# Side-chain changes in a nanobody directed at a bacterial nucleotidyltransferase domain

The target is a bacterial protein containing a polymerase beta nucleotidyltransferase domain, and the binder is a 120-residue nanobody.

Target sequence: MNKIIYLISTHINIFELFTEVYIFGSIVKNSEFPNDIDLLLVYEEYTKEIENEKNIIDEFLATLFKLEIDITLLSEKELMQTNFLEKISFNYQKLK

Starting nanobody: QVQLQESGGGLVQAGGSLRLSCAASGSIFNAHRMGWYRQAPGKQRELVAAIFSETLIAYANSVKGRFTISRDNAANTVYLQMNSLKPEDTAVYYCNVVLKIGPGKLAYYWGQGTQVTVSS

In silico complex, binder last:
């Protein structure tokens, strides 16, 4: 298991406001040297705290790992409507 | 409700040290996140250091190796040890505590701030 994925998984409560969390992209494809960390954060109802928390998580993880963090925010409804998981199927790990 | 009171700020010469304290009026044992932010005149508030549980700590690049964040759950206090201070560290420093108040619900608390001034 990639050390970054492991560390995030063992501290999953950093995503307390989000109902589902997925990691995808090069880090999931067993890339030895990922350029960034791609996350999908899923929320039920939009609030300004959702956007604020996303920005804090971005800054925190970027500082912790010294990598660019690429966060996609979707509501549960948008997740179903956009087929995002289908577009990245087989190349993600669900963390929450 | 949690109230936060910062202390330990002041005037110090470059190269000196200060220790900031943030006393909380309630338990911080289950804190989701605790951190220190700073704001210099004319600038946006920026993260200095954050502790997520006792095992996940991040520092801004500008302070890494010089500042240390810690907490004492028995004293309900968060600390920032600031060594090798530079004039660029001059700012108002704010304590932040985030508590989980239910499933998927967080409460955000901020202190009033303490001034740190580093003279050359």
């Amino acid at each position: 298991m990639n050390k970054i994925i492991y560390l995030i998984s063992t501290h999953i409560n950093i995503f307390e406001l989000f109902t589902e969390v997925y990691i995808f992209g090069s880090i999931v494809k067993n890339s030895e040297f990922p350029n960034d960390i791609d996350l999908l954060l899923v929320y039920e109802e939009y609030t300004k705290e959702i956007e604020n928390e996303k920005n804090i998580i971005d800054e925190f993880l970027a500082t912790l790992f010294k990598l660019e963090i690429d966060i996609t925010l979707l509501s549960e409804k948008e997740l179903m409507q956009t087929n995002f998981l289908e577009k990245i199927s087989f190349n993600y790990q669900k963390l929450k | 409700q949690v109230q936060l009171q910062e202390s330990g700020g002041g005037l110090v010469q470059a190269g000196g040290s200060l220790r900031l304290s943030c006393a909380a009026s309630g338990s911080i044992f289950n804190a989701h996140r605790m951190g220190w932010y700073r704001q210099a005149p004319g600038k946006q508030r920026e993260l200095v250091a954050a502790i997520f549980s006792e095992t996940l700590i991040a520092y801004a690049n500008s302070v890494k190796g010089r500042f240390t964040i810690s907490r004492d759950n028995a004293a309900n206090t968060v600390y920032l040890q600031m060594n090798s201070l530079k004039p660029e560290d001059t700012a108002v420093y704010y304590c932040n505590v985030v508590l989980k108040i239910g499933p998927g619900k967080l409460a955000y608390y901020w202190g009033q701030g303490t001034q740190v001034t580093v003279s050359s």

The target site combines a hydrophobic helical surface (Ile14, Ile56 and Phe60), a loop carrying Glu16 and Leu17, and an acidic pair, Glu49 and Glu53. All structures and binding effects described here are computed, not measured. Numbering is sequential along each chain and follows no antibody scheme. Each variant is built on, and compared with, the working design, the best one up to that point.

## Gly104 to Leu

Gly104, in the binder's CDR3, makes a backbone hydrogen bond to target Glu16. Changing it to Leu is likely an improvement. The bond persists, and the new side chain lies against target Leu17 and Thr19, probably burying surface that glycine leaves open. Leu104 enters the working design.

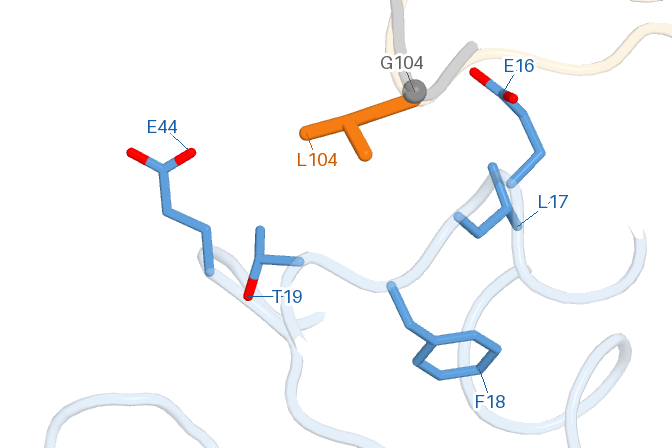
Gly104 to Leu near target Glu16, Leu17 and Thr19, with the old side chain in gray, the new in orange and target residues in blue. These views use one predicted model apiece and draw its polar contacts as dashes; the text follows the consensus of the predictions, so the two can differ.

## Leu56 to Met

Leu56, in CDR2, contacts target Leu7, His11, Phe60 and Leu64. Predicted affinity after the change to Met is essentially unchanged. Methionine keeps His11 and Phe60 and exchanges the two leucines for Ile14, apparently an even trade of hydrophobic contact. Leu56 stays.

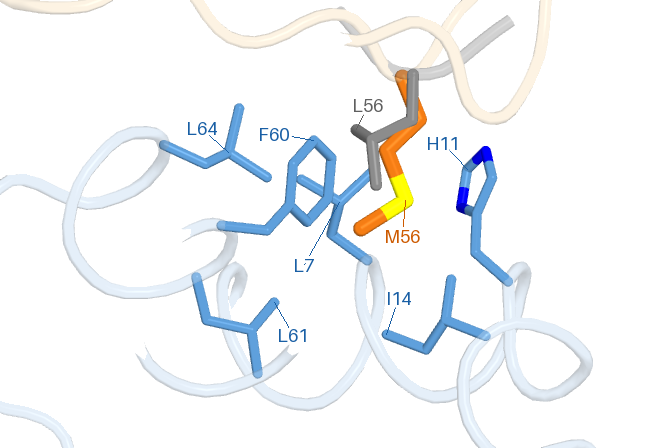
Leu56 to Met among target Leu7, His11, Ile14, Phe60 and Leu64.

## Leu106 to Lys

Leu106, in CDR3, rests against target Glu16 and Leu17. On this prediction, Lys would make binding much weaker. The variant has no reliable placement on the target, so its contacts cannot be read. Nearby acidic groups seem not to compensate for losing leucine's compact, nonpolar shape. The change is dropped.

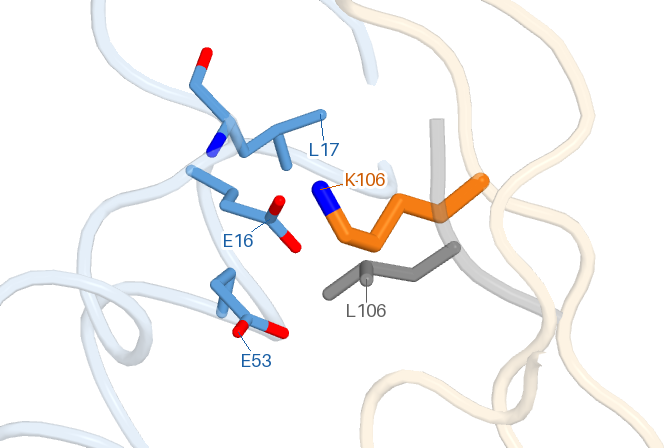
Leu106 to Lys beside target Glu16, Leu17 and Glu53.

## His32 to Tyr and Phe52 to Met

His32, in CDR1, touches target Ile14, while Phe52, in CDR2, touches Ile14 and Phe60. Under the two changes, modelled affinity moves upward. Tyr32 hydrogen-bonds to the backbone of target Asn13, Ile14 and Glu16, and Met52 adds Asn13 to the partners phenylalanine had. Binder Arg33, Leu56 and Ala58 also gain contacts, suggesting a closer fit overall. Neither change can be credited alone, and both are carried forward.

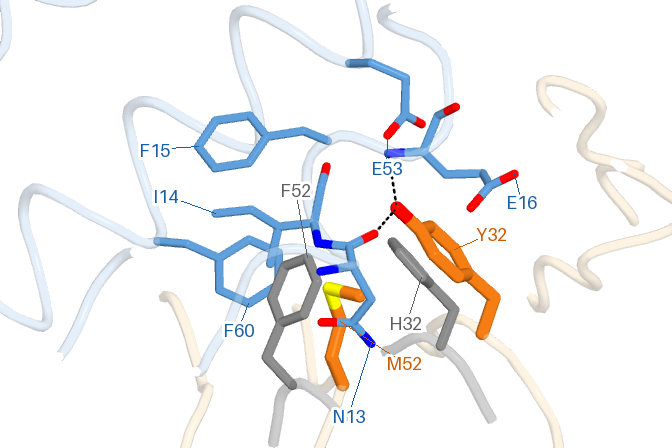
His32 to Tyr and Phe52 to Met near target Asn13, Ile14, Glu16 and Phe60.

## Ala50 to Tyr and Leu56 to Trp

In CDR2, Ala50 contacts target Phe60, and Leu56 contacts His11, Ile14 and Phe60. On a first computed look, the pair seems to hurt binding. Tyr50 hydrogen-bonds to the backbone of target Ile56 and Trp56 to His11, but binder Arg33 loses Phe60 and Ala58 loses target Glu59. The added bulk may displace these neighbors, although which ring is responsible is unresolved. Neither change is kept.

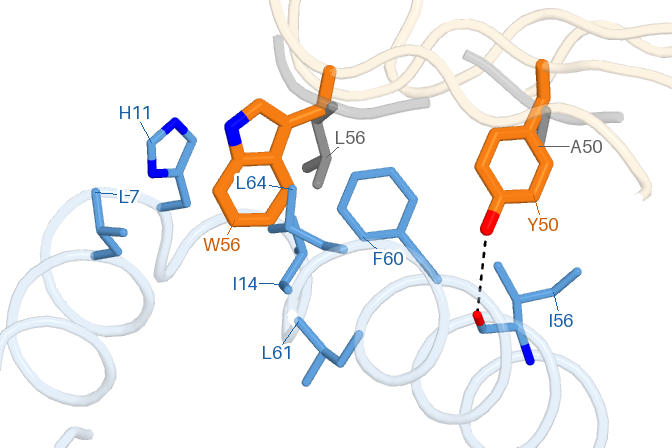
Ala50 to Tyr and Leu56 to Trp around target His11, Ile14, Ile56 and Phe60.

## Tyr32 to Phe

Binder Tyr32 lies against target Asn13 and Glu16 and hydrogen-bonds to the nearby backbone. The change to Phe is likely a wash. The ring keeps both packing partners while the hydrogen bonds disappear, which suggests that the hydroxyl contributes little net benefit. The working design retains Tyr32.

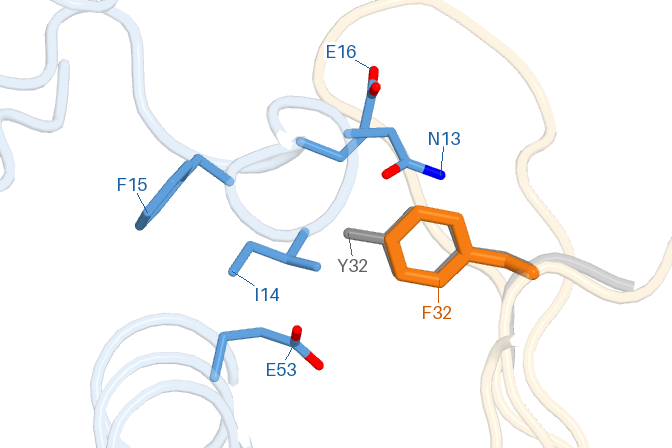
Tyr32 to Phe beside target Asn13, Ile14 and Glu16.

## Leu106 to Lys and Tyr108 to Asn

In CDR3, Leu106 now contacts target Glu16, Leu17 and Glu53, while Tyr108 rests on Glu49 and hydrogen-bonds to Glu53. Expected affinity after both changes is sharply reduced. No dependable binding arrangement emerges. Lys106 alone has a similar effect, so the variant says little about Asn108. Both are discarded.

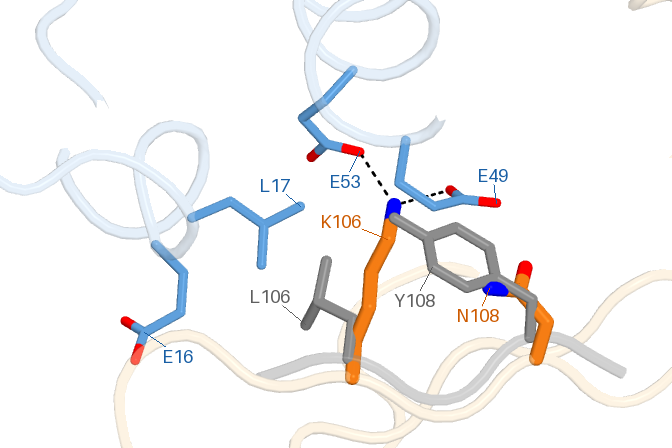
Leu106 to Lys and Tyr108 to Asn near target Glu16, Leu17, Glu49 and Glu53.

## Leu104 to Ser and Lys105 to Leu

Binder Leu104 covers target Leu17 and Thr19 and bonds to Glu16 through its backbone, while Lys105 only grazes Glu16 and Leu17. These changes are predicted to make binding weaker. Ser104 adds a hydrogen bond to the Glu16 backbone but gives up the packing, and Leu105 finds no lasting partner. Lost nonpolar contact is a plausible cause, though removing a positive charge near Glu16 may also matter. The pair is not adopted.

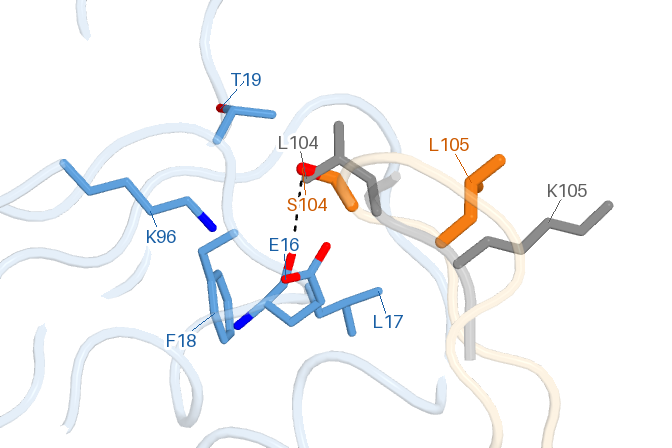
Leu104 to Ser and Lys105 to Leu along target Glu16, Leu17 and Thr19.

## Tyr108 to Trp

Binder Tyr108 spans target Glu49 and Glu53, hydrogen-bonding to the latter. With Trp, computed affinity moves downward. The indole contacts target Ile56 instead of the glutamates, and binder Leu106 also loses Glu53. The larger ring probably fits this acidic edge less well. Tyr108 remains.

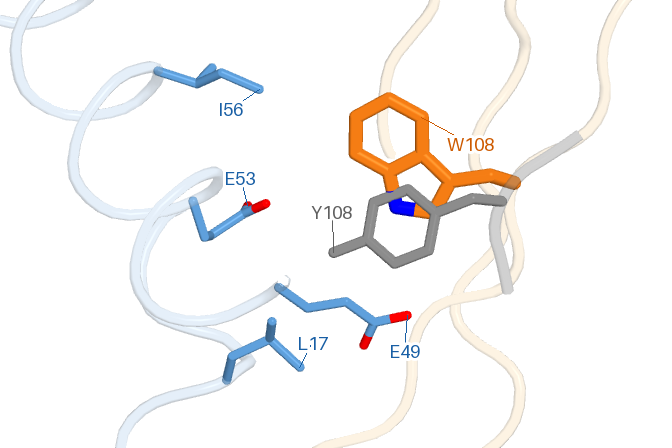
Tyr108 to Trp near target Glu49, Glu53 and Ile56.

## Leu106 to Tyr

Binder Leu106 sits among target Glu16, Leu17 and Glu53. In the model, Tyr seems to hurt binding severely. As with lysine, the complex cannot be placed with confidence. Both replacements are longer and more polar than leucine, so the position may need a compact hydrophobic group. Leu106 is retained.

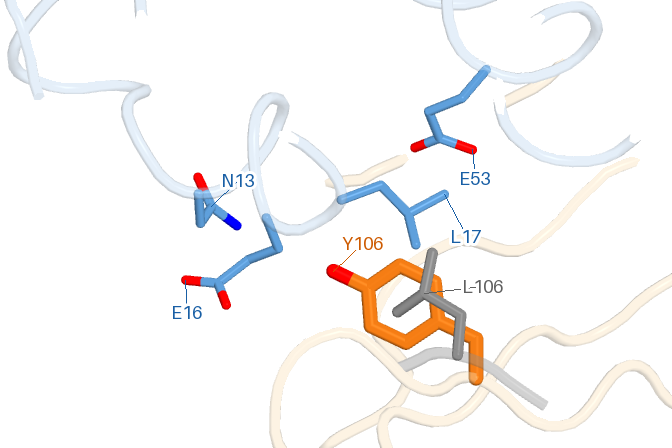
Leu106 to Tyr beside target Glu16, Leu17 and Glu53.

## Leu104 to Ile

Binder Leu104 pairs its backbone bond to target Glu16 with packing against Leu17 and Thr19. Changing it to Ile is likely a setback. Isoleucine keeps all of these, so its own contacts do not explain the result. Elsewhere, binder Leu106 loses target Glu53 and framework Leu47 loses target Glu59, perhaps because branching next to the backbone shifts the loop. Leu104 stays.

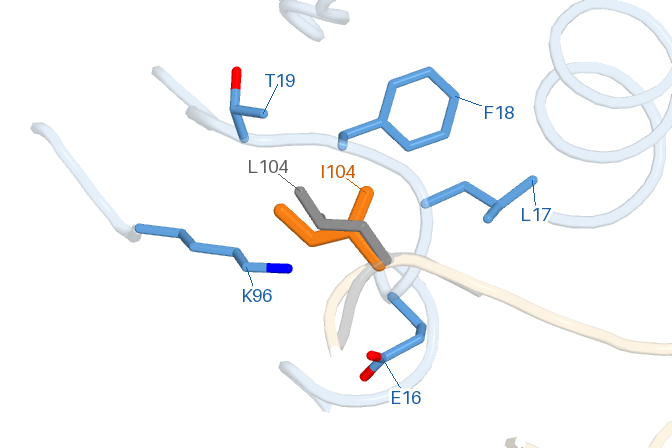
Leu104 to Ile against target Glu16, Leu17 and Thr19.

## Tyr108 to Arg

Binder Tyr108 offers its ring to target Glu49 and a hydrogen bond to Glu53. Predicted affinity after the change to Arg is reduced. Arginine forms salt bridges with both glutamates, but binder Leu106 loses Glu53, as it does with Trp108. Exposed ion pairs often gain little over solvation, and tyrosine may better support its neighbor. The change is dropped.

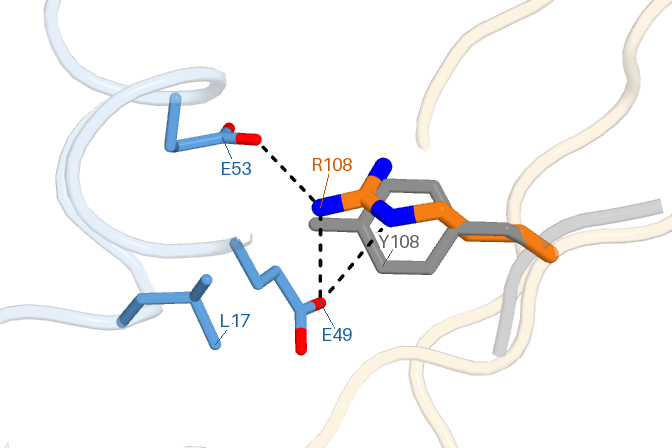
Tyr108 to Arg facing target Glu49 and Glu53.

## Thr55 to Gly

Thr55, in CDR2, makes only marginal contact with target His11 and Leu64. On this prediction, Gly would make binding stronger. Glycine has no persistent partner, but binder Glu54 gains a hydrogen bond to target Asn13, the backbone of binder Tyr59 bonds to target Thr63, and binder Leu47 reaches target Ile56. Greater backbone freedom probably lets CDR2 settle against the site. Gly55 joins the working design.

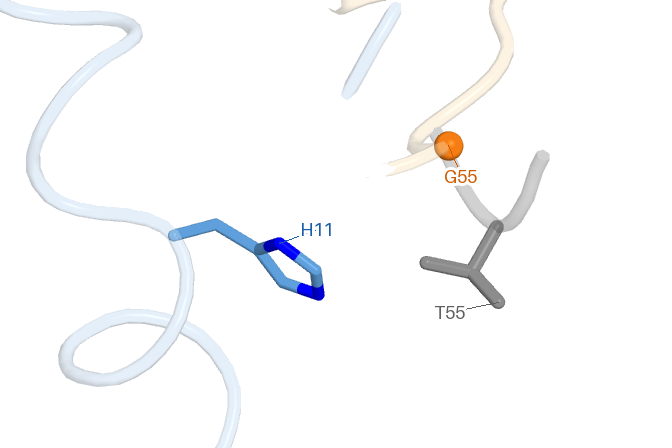
Thr55 to Gly near target His11.

## Leu56 to Thr

Binder Leu56 now contacts target His11, Ile14, Phe60 and Leu64. Under the change to Thr, modelled affinity moves steeply downward. Threonine reaches only Phe60, which binder Arg33 and Ala50 no longer touch. A short, polar side chain apparently leaves the patch underfilled, despite a new hydrogen bond from binder Ser53 to target Asn13. Leu56 is kept.

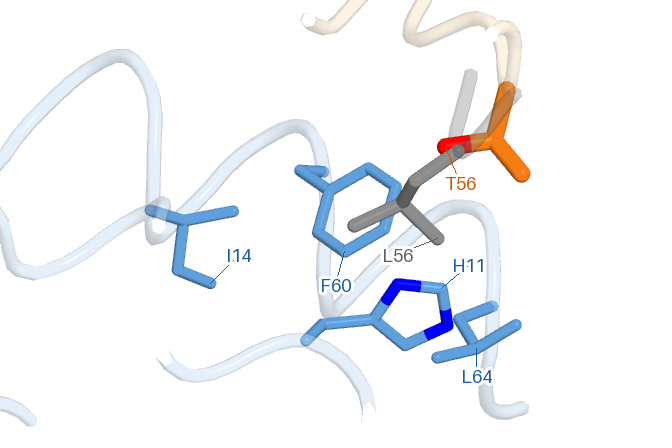
Leu56 to Thr among target His11, Ile14, Phe60 and Leu64.

## Leu56 to Asn and Ile57 to Asn

Binder Leu56 fills the same patch, while neighboring Ile57 just brushes target Phe60 and Thr63. Together, the changes seem to hurt predicted binding badly. Asn56 keeps His11 and Phe60 but loses Ile14 and Leu64, and Asn57 remains peripheral. Binder Arg33 and Ala50 again lose Phe60. The resemblance to Thr56 points to position 56, although the effects are not separated. Neither change is carried forward.

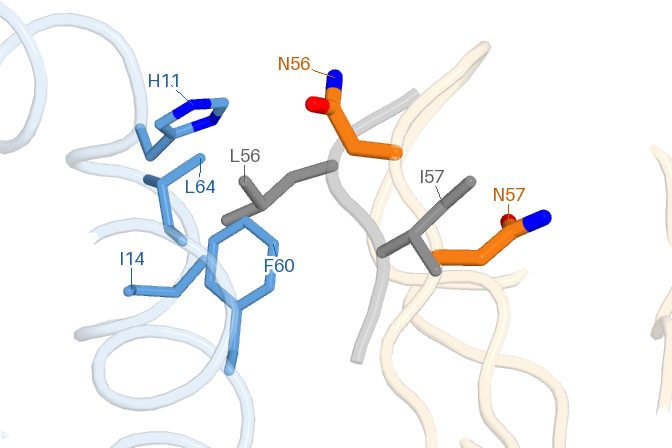
Leu56 to Asn and Ile57 to Asn near target His11, Ile14, Phe60 and Leu64.

## Ile51 to Leu and Ala58 to Ser

In CDR2, Ile51 scarcely meets target Phe60, while Ala58 lies against Glu59 and Phe60. This pair is likely a major setback. Leu51 has no stable target contact, and Ser58 keeps only Phe60. Binder Leu56 loses target Leu64, and binder Tyr59 loses its bond to Thr63. Either altered packing within the nanobody or a hydroxyl beside Phe60 could unsettle CDR2. Both changes are discarded.

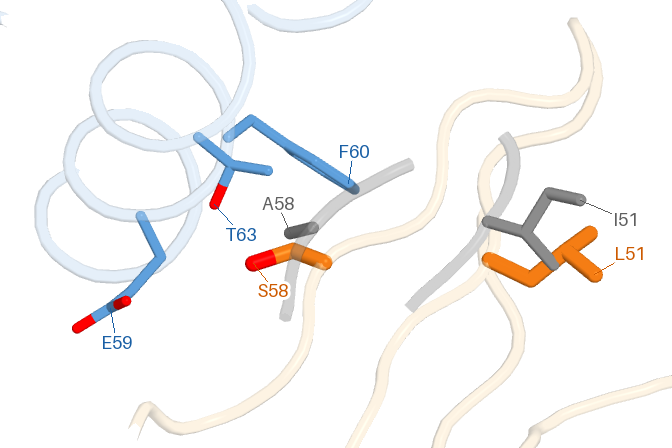
Ile51 to Leu and Ala58 to Ser near target Glu59, Phe60 and Thr63.

## Arg33 to Lys

Arg33, in CDR1, forms a salt bridge with target Glu53 and lies against Ile56 and Phe60. Expected affinity after the change to Lys is greatly reduced. Lysine keeps the same partners, so the contacts do not account for the loss. Arginine's flat guanidinium group may pack and hydrogen-bond in ways that a single amine cannot. Arg33 remains.

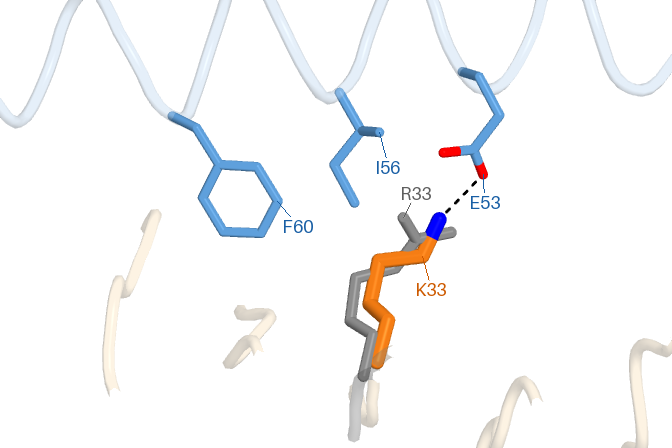
Arg33 to Lys beside target Glu53, Ile56 and Phe60.

## Tyr32 to Trp

Binder Tyr32 hydrogen-bonds to the backbone of target Asn13 and Ile14 and contacts Asn13 and Glu16. By this prediction, Trp would make binding much the same. It rests on Ile14 and Glu16 without those bonds. As with phenylalanine, aromatic packing appears sufficient. Tyr32 stays.

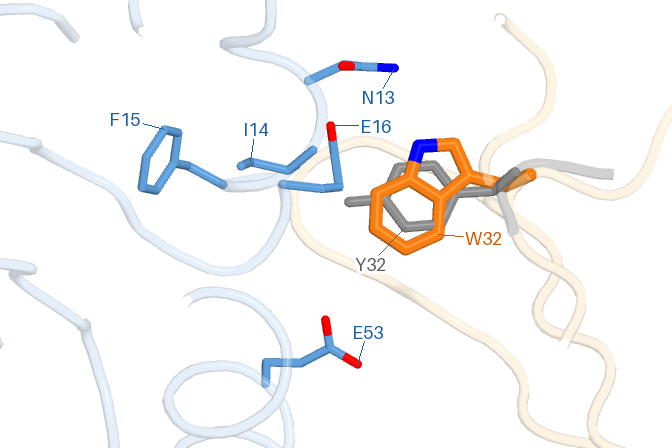
Tyr32 to Trp near target Asn13, Ile14 and Glu16.

## Leu56 to His

Binder Leu56 bridges target His11, Ile14, Phe60 and Leu64. With His, computed affinity moves far downward. Histidine retains only His11 and Phe60, while binder Arg33 and Ala50 lose Phe60 and Ala58 loses target Glu59. As with threonine and asparagine, a polar group seems unable to hold this hydrophobic cluster together. The change is not kept.

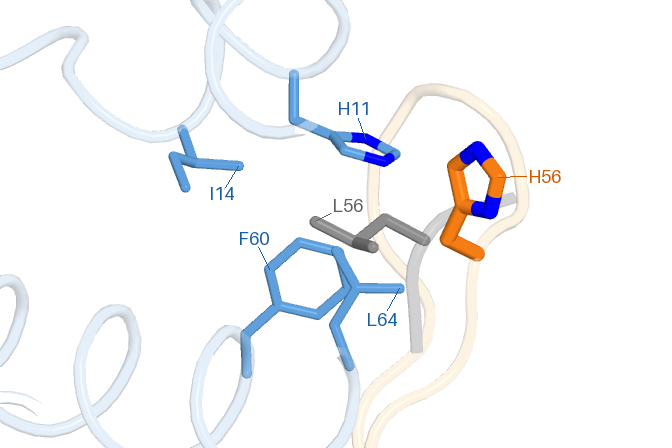
Leu56 to His among target His11, Ile14, Phe60 and Leu64.

## The resulting design

The best design carries His32 to Tyr, Phe52 to Met, Thr55 to Gly and Gly104 to Leu. It is predicted to bind far better than the starting nanobody, and its interface is modelled with confidence.

Final nanobody: QVQLQESGGGLVQAGGSLRLSCAASGSIFNAYRMGWYRQAPGKQRELVAAIMSEGLIAYANSVKGRFTISRDNAANTVYLQMNSLKPEDTAVYYCNVVLKIGPLKLAYYWGQGTQVTVSS

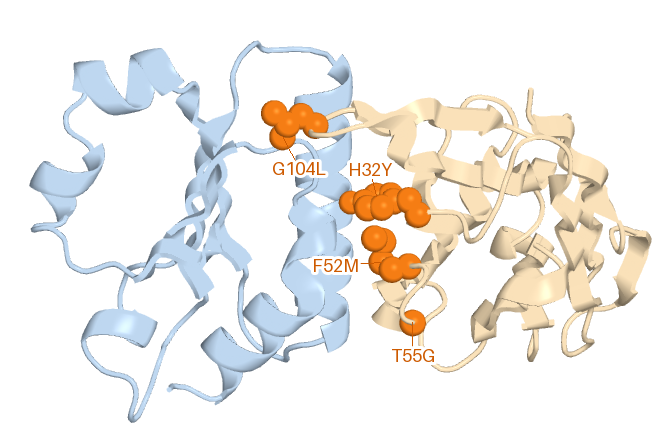
The final complex, with the target in pale blue, the binder in pale orange and side chains that differ from the start as orange spheres.

## What the predictions favor

Around target Phe60, the predictions favor close nonpolar packing, with Leu or Met at binder position 56 supported by Ala50, Met52 and Ala58. They disfavor polar residues at 56, the bulky Tyr50 and Trp56 combination, and Leu51 with Ser58. Glycine at 55 appears to help without a contact of its own.

Along the target's Asn13 to Thr19 stretch, they favor leucine at binder positions 104 and 106. Even Ile at 104 is expected to weaken binding, and Lys or Tyr at 106 is especially unfavorable. Binder position 32 accepts Tyr, Phe or Trp about equally.

At target Glu49 and Glu53, they favor binder Arg33 over Lys, and Tyr108 over Trp or Arg. Across this site, extra hydrogen bonds or salt bridges are generally not predicted to repay disturbed packing.